Interviewer: The target is the sporulation initiation phosphotransferase B C-terminal domain-containing protein from Bacillaceae.

Target sequence: MTKRDTIEILRHTRHDWLNKIQLIKANLTLQRFERIDELIEEIVMEAQHESSLSNINAPKLAELFLTFHWDPKMFKLEYEVWNSDINLGEFDEALYYTFISMFDMLEEVLDEINDNNLLVSIQKDENIIRFFFDISGIIKKKASVEKWFAEQSLFNVENKTINEKECTFECILHSK

Starting minibinder: MFFRRLKLAKDPEAFLEAALEILEERFGPDADYYQERLRRYFKRFGGLPLSYRFFRRIIRRARR

This is the structural model for those sequences.
Amino acid sequence: MTKRDTIEILRHTRHDWLNKIQLIKANLTLQRFERIDELIEEIVMEAQHESSLSNINAPKLAELFLTFHWDPKMFKLEYEVWNSDINLGEFDEALYYTFISMFDMLEEVLDEINDNNLLVSIQKDENIIRFFFDISGIIKKKASVEKWFAEQSLFNVENKTINEKECTFECILHSK
Amino acid sequence: MFFRRLKLAKDPEAFLEAALEILEERFGPDADYYQERLRRYFKRFGGLPLSYRFFRRIIRRARR
Repeated sequence: MTKRDTIEILRHTRHDWLNKIQLIKANLTLQRFERIDELIEEIVMEAQHESSLSNINAPKLAELFLTFHWDPKMFKLEYEVWNSDINLGEFDEALYYTFISMFDMLEEVLDEINDNNLLVSIQKDENIIRFFFDISGIIKKKASVEKWFAEQSLFNVENKTINEKECTFECILHSK
Repeated sequence: MFFRRLKLAKDPEAFLEAALEILEERFGPDADYYQERLRRYFKRFGGLPLSYRFFRRIIRRARR
């Protein structure tokens, strides 16, 4: 990872805020007030999940997620962090490389024409940290996805469903 | 736009019920699989405001 300077980070953050403001202004001009309510709630929830992500003691993983949208990609990344007491410090580097390999696999298997999106939801339940993955898009190379599943050593990929109506799977880490 | 109907839900079960009704109204017979997906997600994660994003993803996927 290239170290980023403060000015560059601030430029990206400003661009993000201006985009959000422009969406609100566009819908205000069109008098779409319920949509504006929805947008504001989405922005608040996004900010809360960004804050929670920054507090999971996983700086490499957090930076990977927080800066994902800075460069063009085949898909958008959305994430949710449901608990304030998640600690992934033990797994940070392993998760970082696991997600890089997942992103590389998704770049290979997703159909470029669609609005592709990956949702990553992170939940803690006692001594289990659960990752839920929901892929929105058309999978062109299902065999490559199954190969990626089989290659994972950090965690087993569980509850896999890949069909025309659903593309989801889960991963579980045990922590103390 | 279904946001207001979901915002009126006062607990997770009311949210799920409203979301399932919206899927039925929108997609009729084609809603069954997606209603099951939403039930699975809700059982696992719950919570009113945090579940709205997943519901929108379901709606987009169910579209023809």

Designer: Every structure and outcome here comes from computational prediction, not measurement.

Interviewer: The first round changes the binder by Y41F+R57A+R61Q. What do the original residues touch?

Designer: On the target, Tyr41 hydrogen-bonds to Glu80 and lies against Phe132, Arg57 forms salt bridges with Glu78 and Asp134, and Arg61 bonds to Ile135's backbone. The combination is computed to be unfavorable. Phe41 keeps only Phe132, Ala57 loses the bridges, and Gln61 switches to Lys165's backbone. Lost polar contacts may be responsible, though no single change can be blamed.

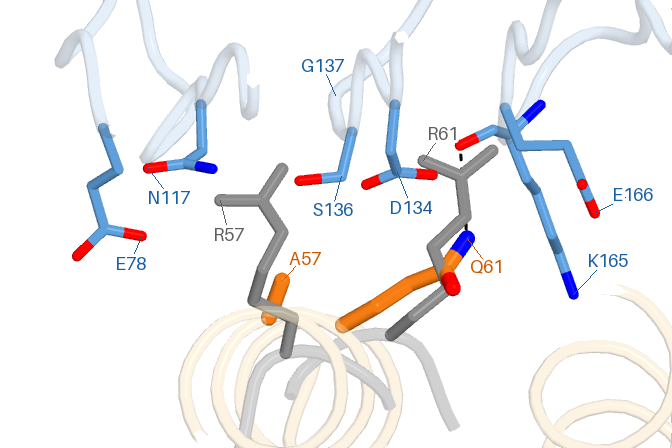
R57A and R61Q near target Glu78, Asp134 and Lys165, with old side chains gray, new ones orange and target residues blue. The close-ups each come from a single predicted structure, whose polar contacts are dashed; the description keeps to bonds found in a majority of the models.

Interviewer: What about F45M? Phe45 rests against target Trp82, Ser121, Gln123 and Phe132.

Designer: That is computed to be neutral, so the parent sequence stays. Met45 retains all but Trp82, suggesting that a flexible hydrophobic side chain can stand in for the ring in this setting.

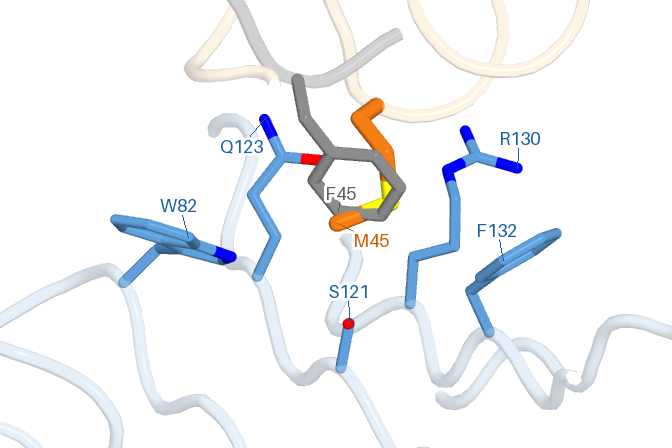
F45M beside target Trp82, Gln123 and Phe132.

Interviewer: R56L replaces an arginine paired with target Glu42 and close to the like-charged target Arg35.

Designer: It is computed to be strongly unfavorable. Leu56 touches Glu42 without balancing its charge, and the binder's Tyr52 loses target Glu38. The salt bridge probably outweighs any repulsion.

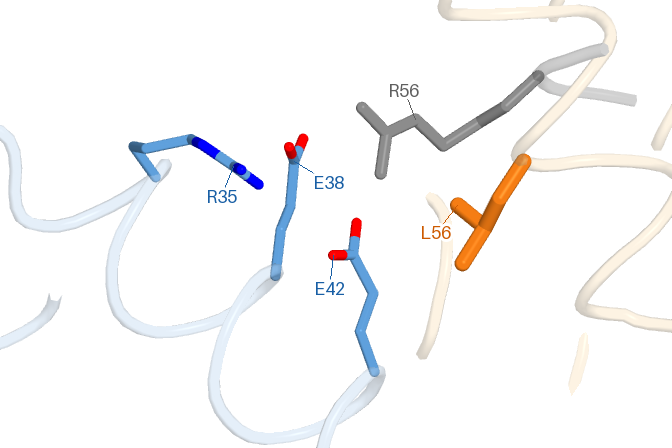
R56L with target Arg35, Glu38 and Glu42.

Interviewer: And R53Q? Arg53 lies along target Glu78 and hydrogen-bonds to the backbone of Tyr79.

Designer: This is computed to be highly unfavorable. The binder's placement becomes too uncertain to describe Gln53's contacts. Arginine's reach and charge may help anchor it at this acidic strand.

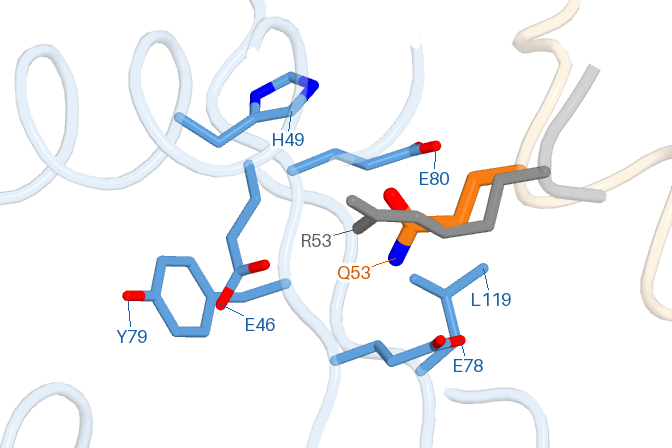
R53Q near target Glu78, Tyr79 and Glu80.

Interviewer: Next comes F3S+Y52G+R61V. On the target, Phe3 covers Asp37, Glu38 and Glu41, Tyr52 bonds to Glu38, and Arg61 meets Ile135 and Lys165.

Designer: Together they are computed to be very unfavorable. Ser3 hydrogen-bonds to Glu41, but Gly52 only grazes target Met45, and Val61 just brushes Ser136. Lost bulk could matter, as could glycine loosening a helix, but these effects can't be separated.

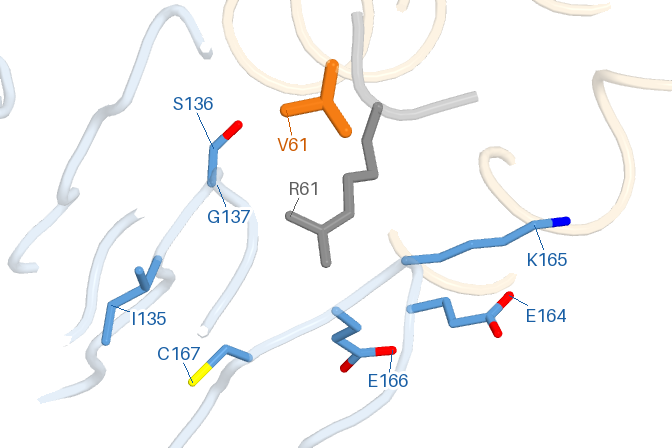
R61V near target Ile135, Ser136 and Lys165.

Interviewer: R64Q alters the binder's terminal residue, which has no lasting contact with the target.

Designer: The change is computed to be favorable and enters the parent sequence. Gln64 makes no consistent contact in this model either, so the contacts don't explain the gain.

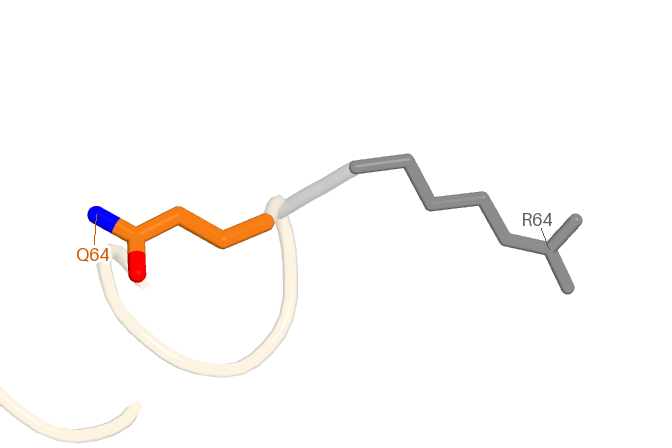
R64Q, with no target residue close enough to draw.

Interviewer: How does F54L fare? In the binder's fourth helix, Phe54 sits against target Phe132 and Asp134.

Designer: It is computed to be strongly unfavorable. Leu54 only skims those residues and Leu119. Leucine is hydrophobic too, but the broad, flat ring probably covers this strand surface better.

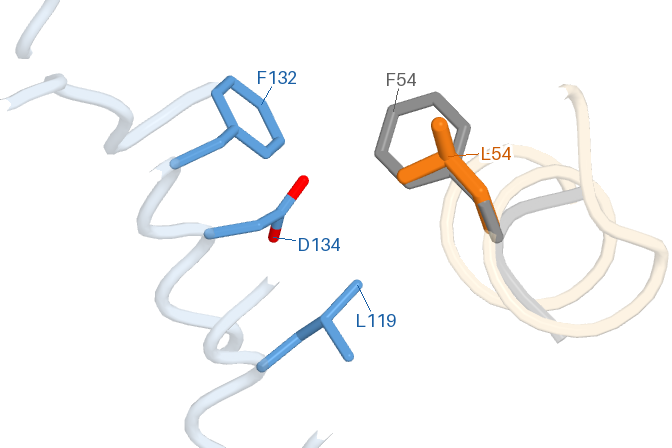
F54L facing target Leu119, Phe132 and Asp134.

Interviewer: Now R53L. In the current parent, Arg53 bridges to target Glu80 as well as meeting Glu78 and Tyr79.

Designer: Leucine is computed to be very unfavorable there. It touches target Glu80 and Leu119 but forms neither the salt bridge nor the backbone bond. Nonpolar contact seems a poor substitute.

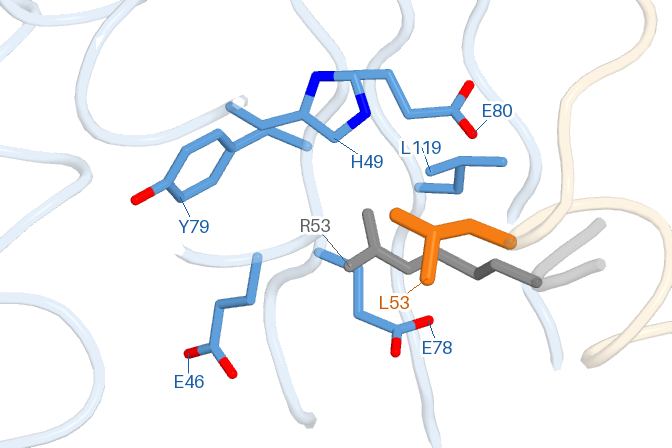
R53L among target Glu78, Tyr79, Glu80 and Leu119.

Interviewer: Then K7R+R57Q+R61Q. On the target, Lys7 pairs with Glu41, Arg57 with Glu78 and Asp134, and Arg61 bonds to the backbones of Ile135, Asn163 and Glu164.

Designer: This set is computed to be favorable, and all of it joins Gln64 in the parent sequence. Arg7 leans against Glu41. Gln57 gives up the salt bridges but hydrogen-bonds to Asp134's side chain and the backbones of Asn117 and Asp134. Gln61 bonds to the backbones of Gly137 and Glu164. Neutral amides may suit these exposed backbone groups, though the credit belongs to the set.

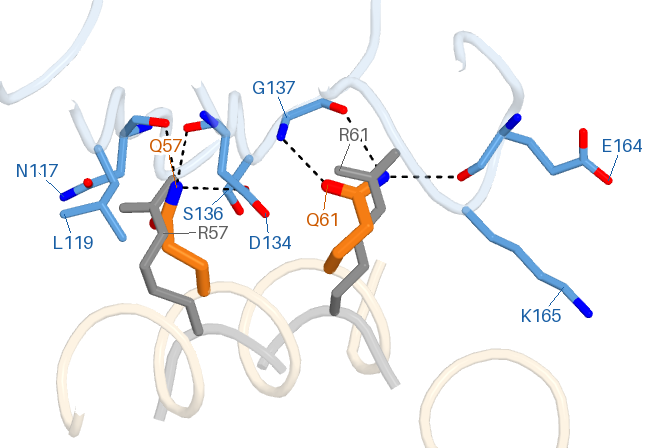
R57Q and R61Q with target Asn117, Asp134, Gly137 and Glu164.

Interviewer: R44A shortens a residue that pairs with target Glu170 while sitting near target Arg130.

Designer: That is computed to be highly unfavorable. Ala44 touches Glu170 and Phe132 on the target but cannot form a salt bridge. Again, the attraction seems worth more than relief from a nearby like charge.

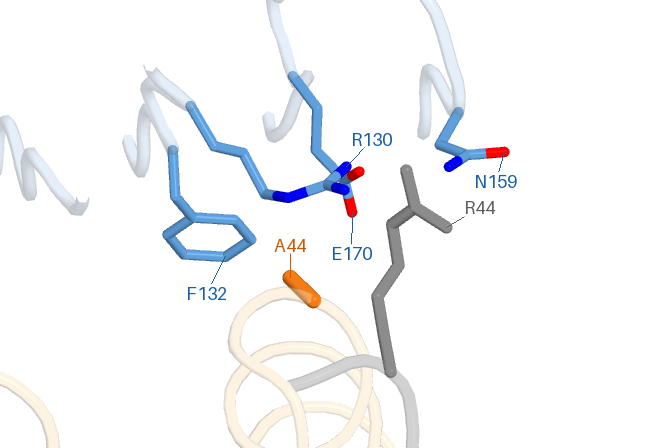
R44A near target Arg130, Phe132 and Glu170.

Interviewer: What about Y41F alone? In this parent, Tyr41 simply rests on target Phe132.

Designer: Removing the hydroxyl is computed to be strongly unfavorable. Phe41 keeps that contact, so the local picture doesn't explain it. Elsewhere, the binder's Arg56 loses a salt bridge to target Glu78 and its Arg37 loses a bond to target Lys165, which may reflect a shift in seating.

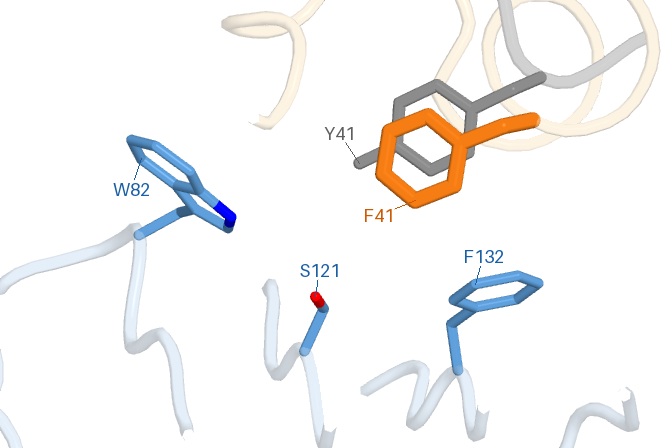
Y41F beside target Trp82 and Phe132.

Interviewer: F45M returns on the newer parent, where Phe45 meets target Gln123, Arg130 and Phe132.

Designer: Here it is computed to be very unfavorable. Met45 holds only Gln123, whereas in the earlier, neutral round it also reached Phe132. Tolerance for methionine apparently depends on the surrounding sequence.

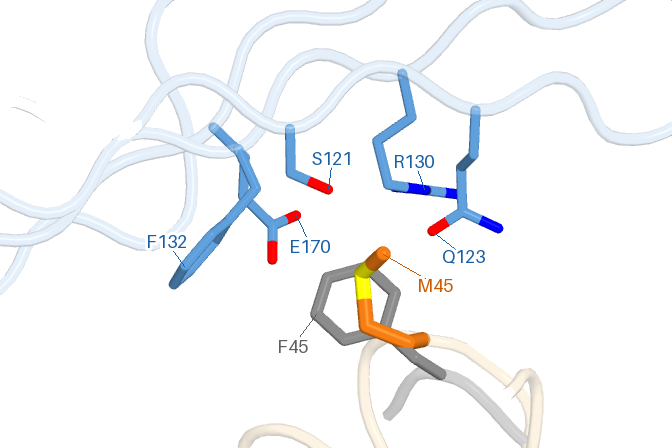
F45M with target Gln123, Arg130 and Phe132.

Interviewer: And Y41F+F45M+Y52Q? Tyr41 and Phe45 both touch target Phe132, while Tyr52 now just brushes target Met45.

Designer: The trio is computed to be highly unfavorable. Phe41 stays on Phe132, the binder's Met45 keeps only target Gln123, and Gln52 settles against the target's Met45. The first two changes are each costly alone, so Y52Q can't be judged.

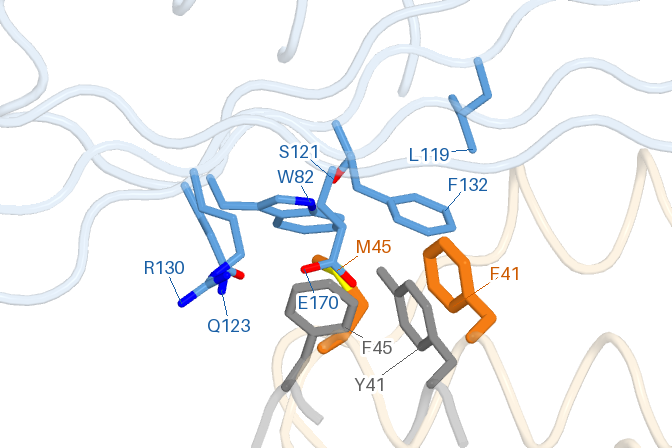
F45M and Y41F near target Gln123, Arg130 and Phe132.

Interviewer: Q57I replaces the glutamine that hydrogen-bonds to target Asn117 and Asp134.

Designer: It is computed to be strongly unfavorable. Ile57 lies against target Glu78, Asn117 and Leu119, but its side chain cannot hydrogen-bond. That likely leaves polar groups covered without a partner.

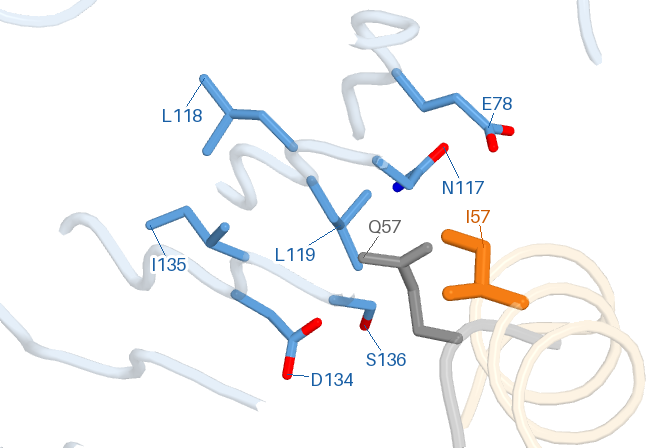
Q57I among target Glu78, Asn117, Leu119 and Asp134.

Interviewer: Consider Y41F+G46P+F54L. Tyr41 touches target Phe132, Gly46 sits in a loop without a regular partner, and Phe54 spans target Leu119, Phe132 and Asp134.

Designer: This is computed to be very unfavorable. Phe41 keeps Phe132, Leu54 loses it, and Pro46 grazes target Gln123. Y41F and F54L each fare poorly alone, leaving proline's effect unknown.

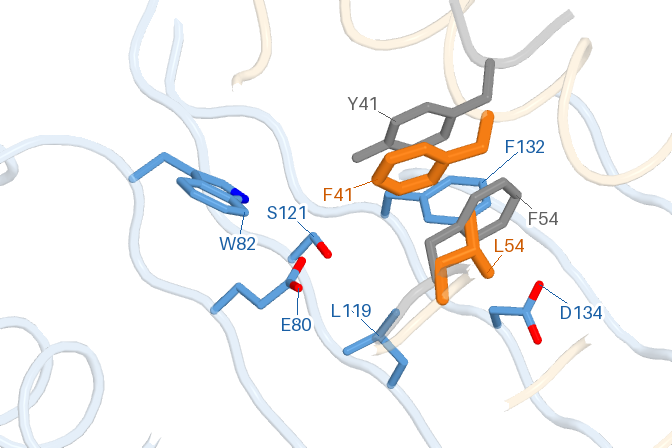
F54L and Y41F beside target Leu119, Phe132 and Asp134.

Interviewer: F45W enlarges the ring that meets target Gln123, Arg130 and Phe132.

Designer: Tryptophan is computed to be neutral, and the parent keeps Phe45. Trp45 retains Gln123 and Phe132. Taken with the methionine results, this suggests that reaching Phe132 matters, while extra size adds nothing.

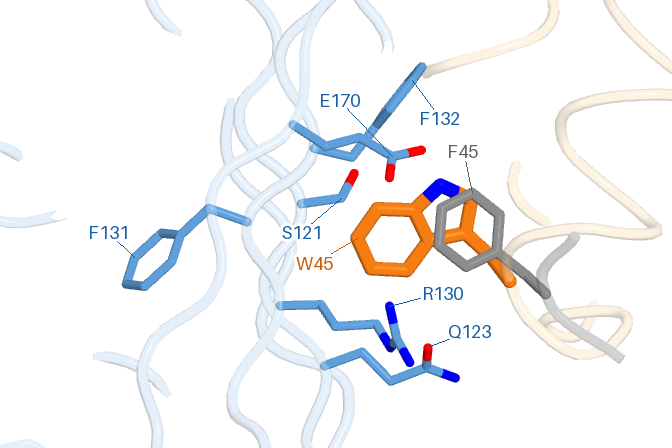
F45W near target Gln123, Arg130 and Phe132.

Interviewer: How about R53S? Arg53 now contacts target Glu78, Glu80 and Leu119 and still bonds to Tyr79's backbone.

Designer: Serine is computed to be unfavorable. It keeps Glu80 and Leu119 but loses Glu78 and the backbone bond. None of the replacements matches arginine, plausibly because they lack its length and charge.

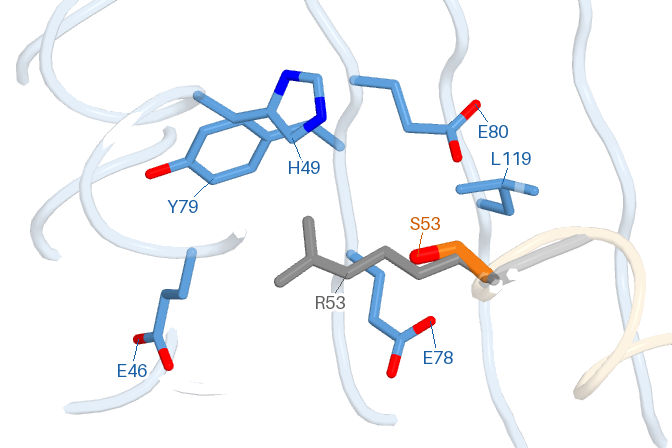
R53S with target Glu78, Tyr79, Glu80 and Leu119.

Interviewer: Q57N shortens the side chain bonded to target Asn117 and Asp134 by one carbon.

Designer: That is computed to be unfavorable. Asn57 makes only glancing contacts and loses the hydrogen bonds. The amide apparently needs glutamine's reach.

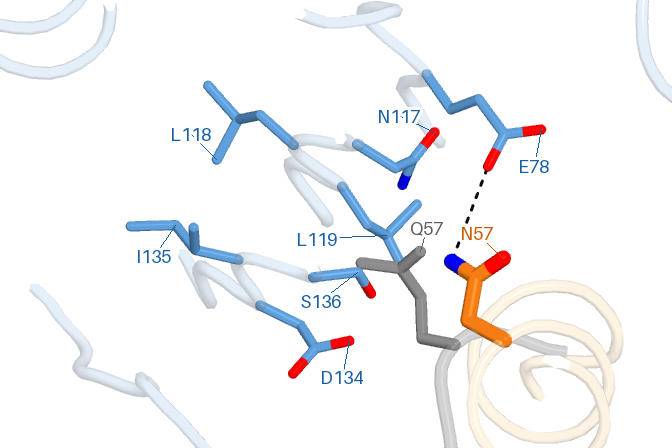
Q57N near target Asn117, Leu119 and Asp134.

Interviewer: And R44A+F45M+G46P? Arg44 pairs with target Glu170, Phe45 meets target Gln123, Arg130 and Phe132, and Gly46 has no stable contact.

Designer: These changes are computed to be strongly unfavorable. Met45 reaches Phe132 this time, and Pro46 forms a backbone hydrogen bond with Gln123, but Ala44 loses the salt bridge. The new contacts seemingly don't compensate, though the individual shares are unclear.

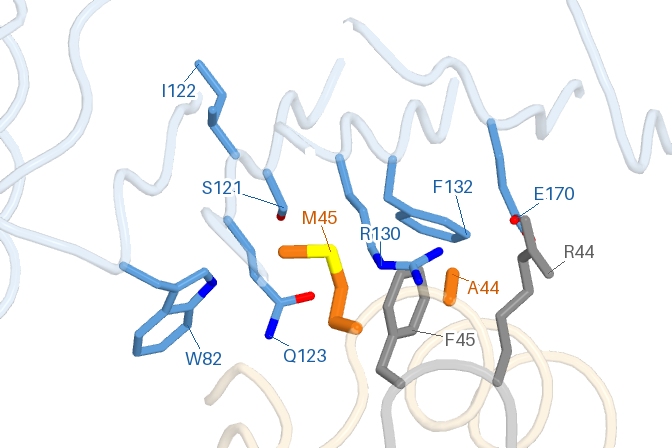
F45M and R44A with target Gln123, Phe132 and Glu170.

Interviewer: Which design comes out best overall?

Designer: The one carrying K7R+R57Q+R61Q+R64Q. It is predicted to improve on the start, and its interface is modelled with confidence.

Final sequence: MFFRRLRLAKDPEAFLEAALEILEERFGPDADYYQERLRRYFKRFGGLPLSYRFFRQIIRQARQ

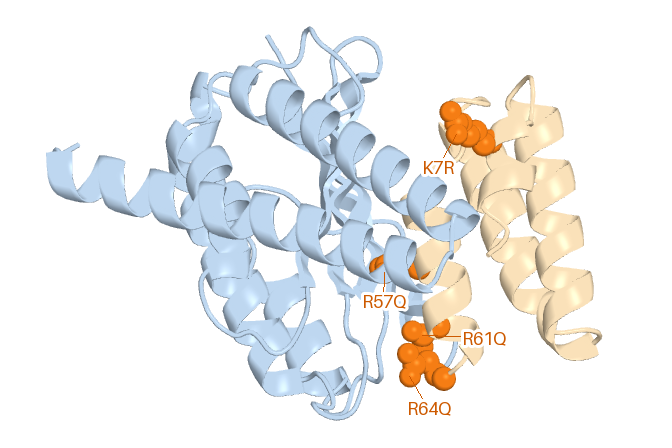
The final complex, with the target pale blue, the binder pale orange and side chains that differ from the start as orange spheres.

Interviewer: What does this target want from a binder?

Designer: The predictions favor aromatic side chains over the target's Phe132, surrounded by arginines that meet acidic residues. The aromatic group is the binder's Tyr41, with its hydroxyl, Phe54, and phenylalanine or tryptophan at position 45. Around it, binder Arg44 pairs with target Glu170, Arg56 with Glu42 and Glu78, and Arg53 reaches Glu78, Glu80 and Tyr79's backbone. The binder's Arg37 and Arg40 also bridge to target Glu166, although neither is varied.

Binder position 57 favors a long hydrogen-bonding side chain that reaches target Asn117 and Asp134, with glutamine ahead of asparagine and isoleucine. Arg7 and Gln61 are supported only together with Gln57, and Gln64 is favored for unclear reasons.

The predictions argue against trading the arginines at 44, 53 and 56 for shorter, uncharged residues, or putting a nonpolar side chain at 57. They also disfavor some seemingly conservative changes: Y41F, F54L and, in the final sequence, F45M.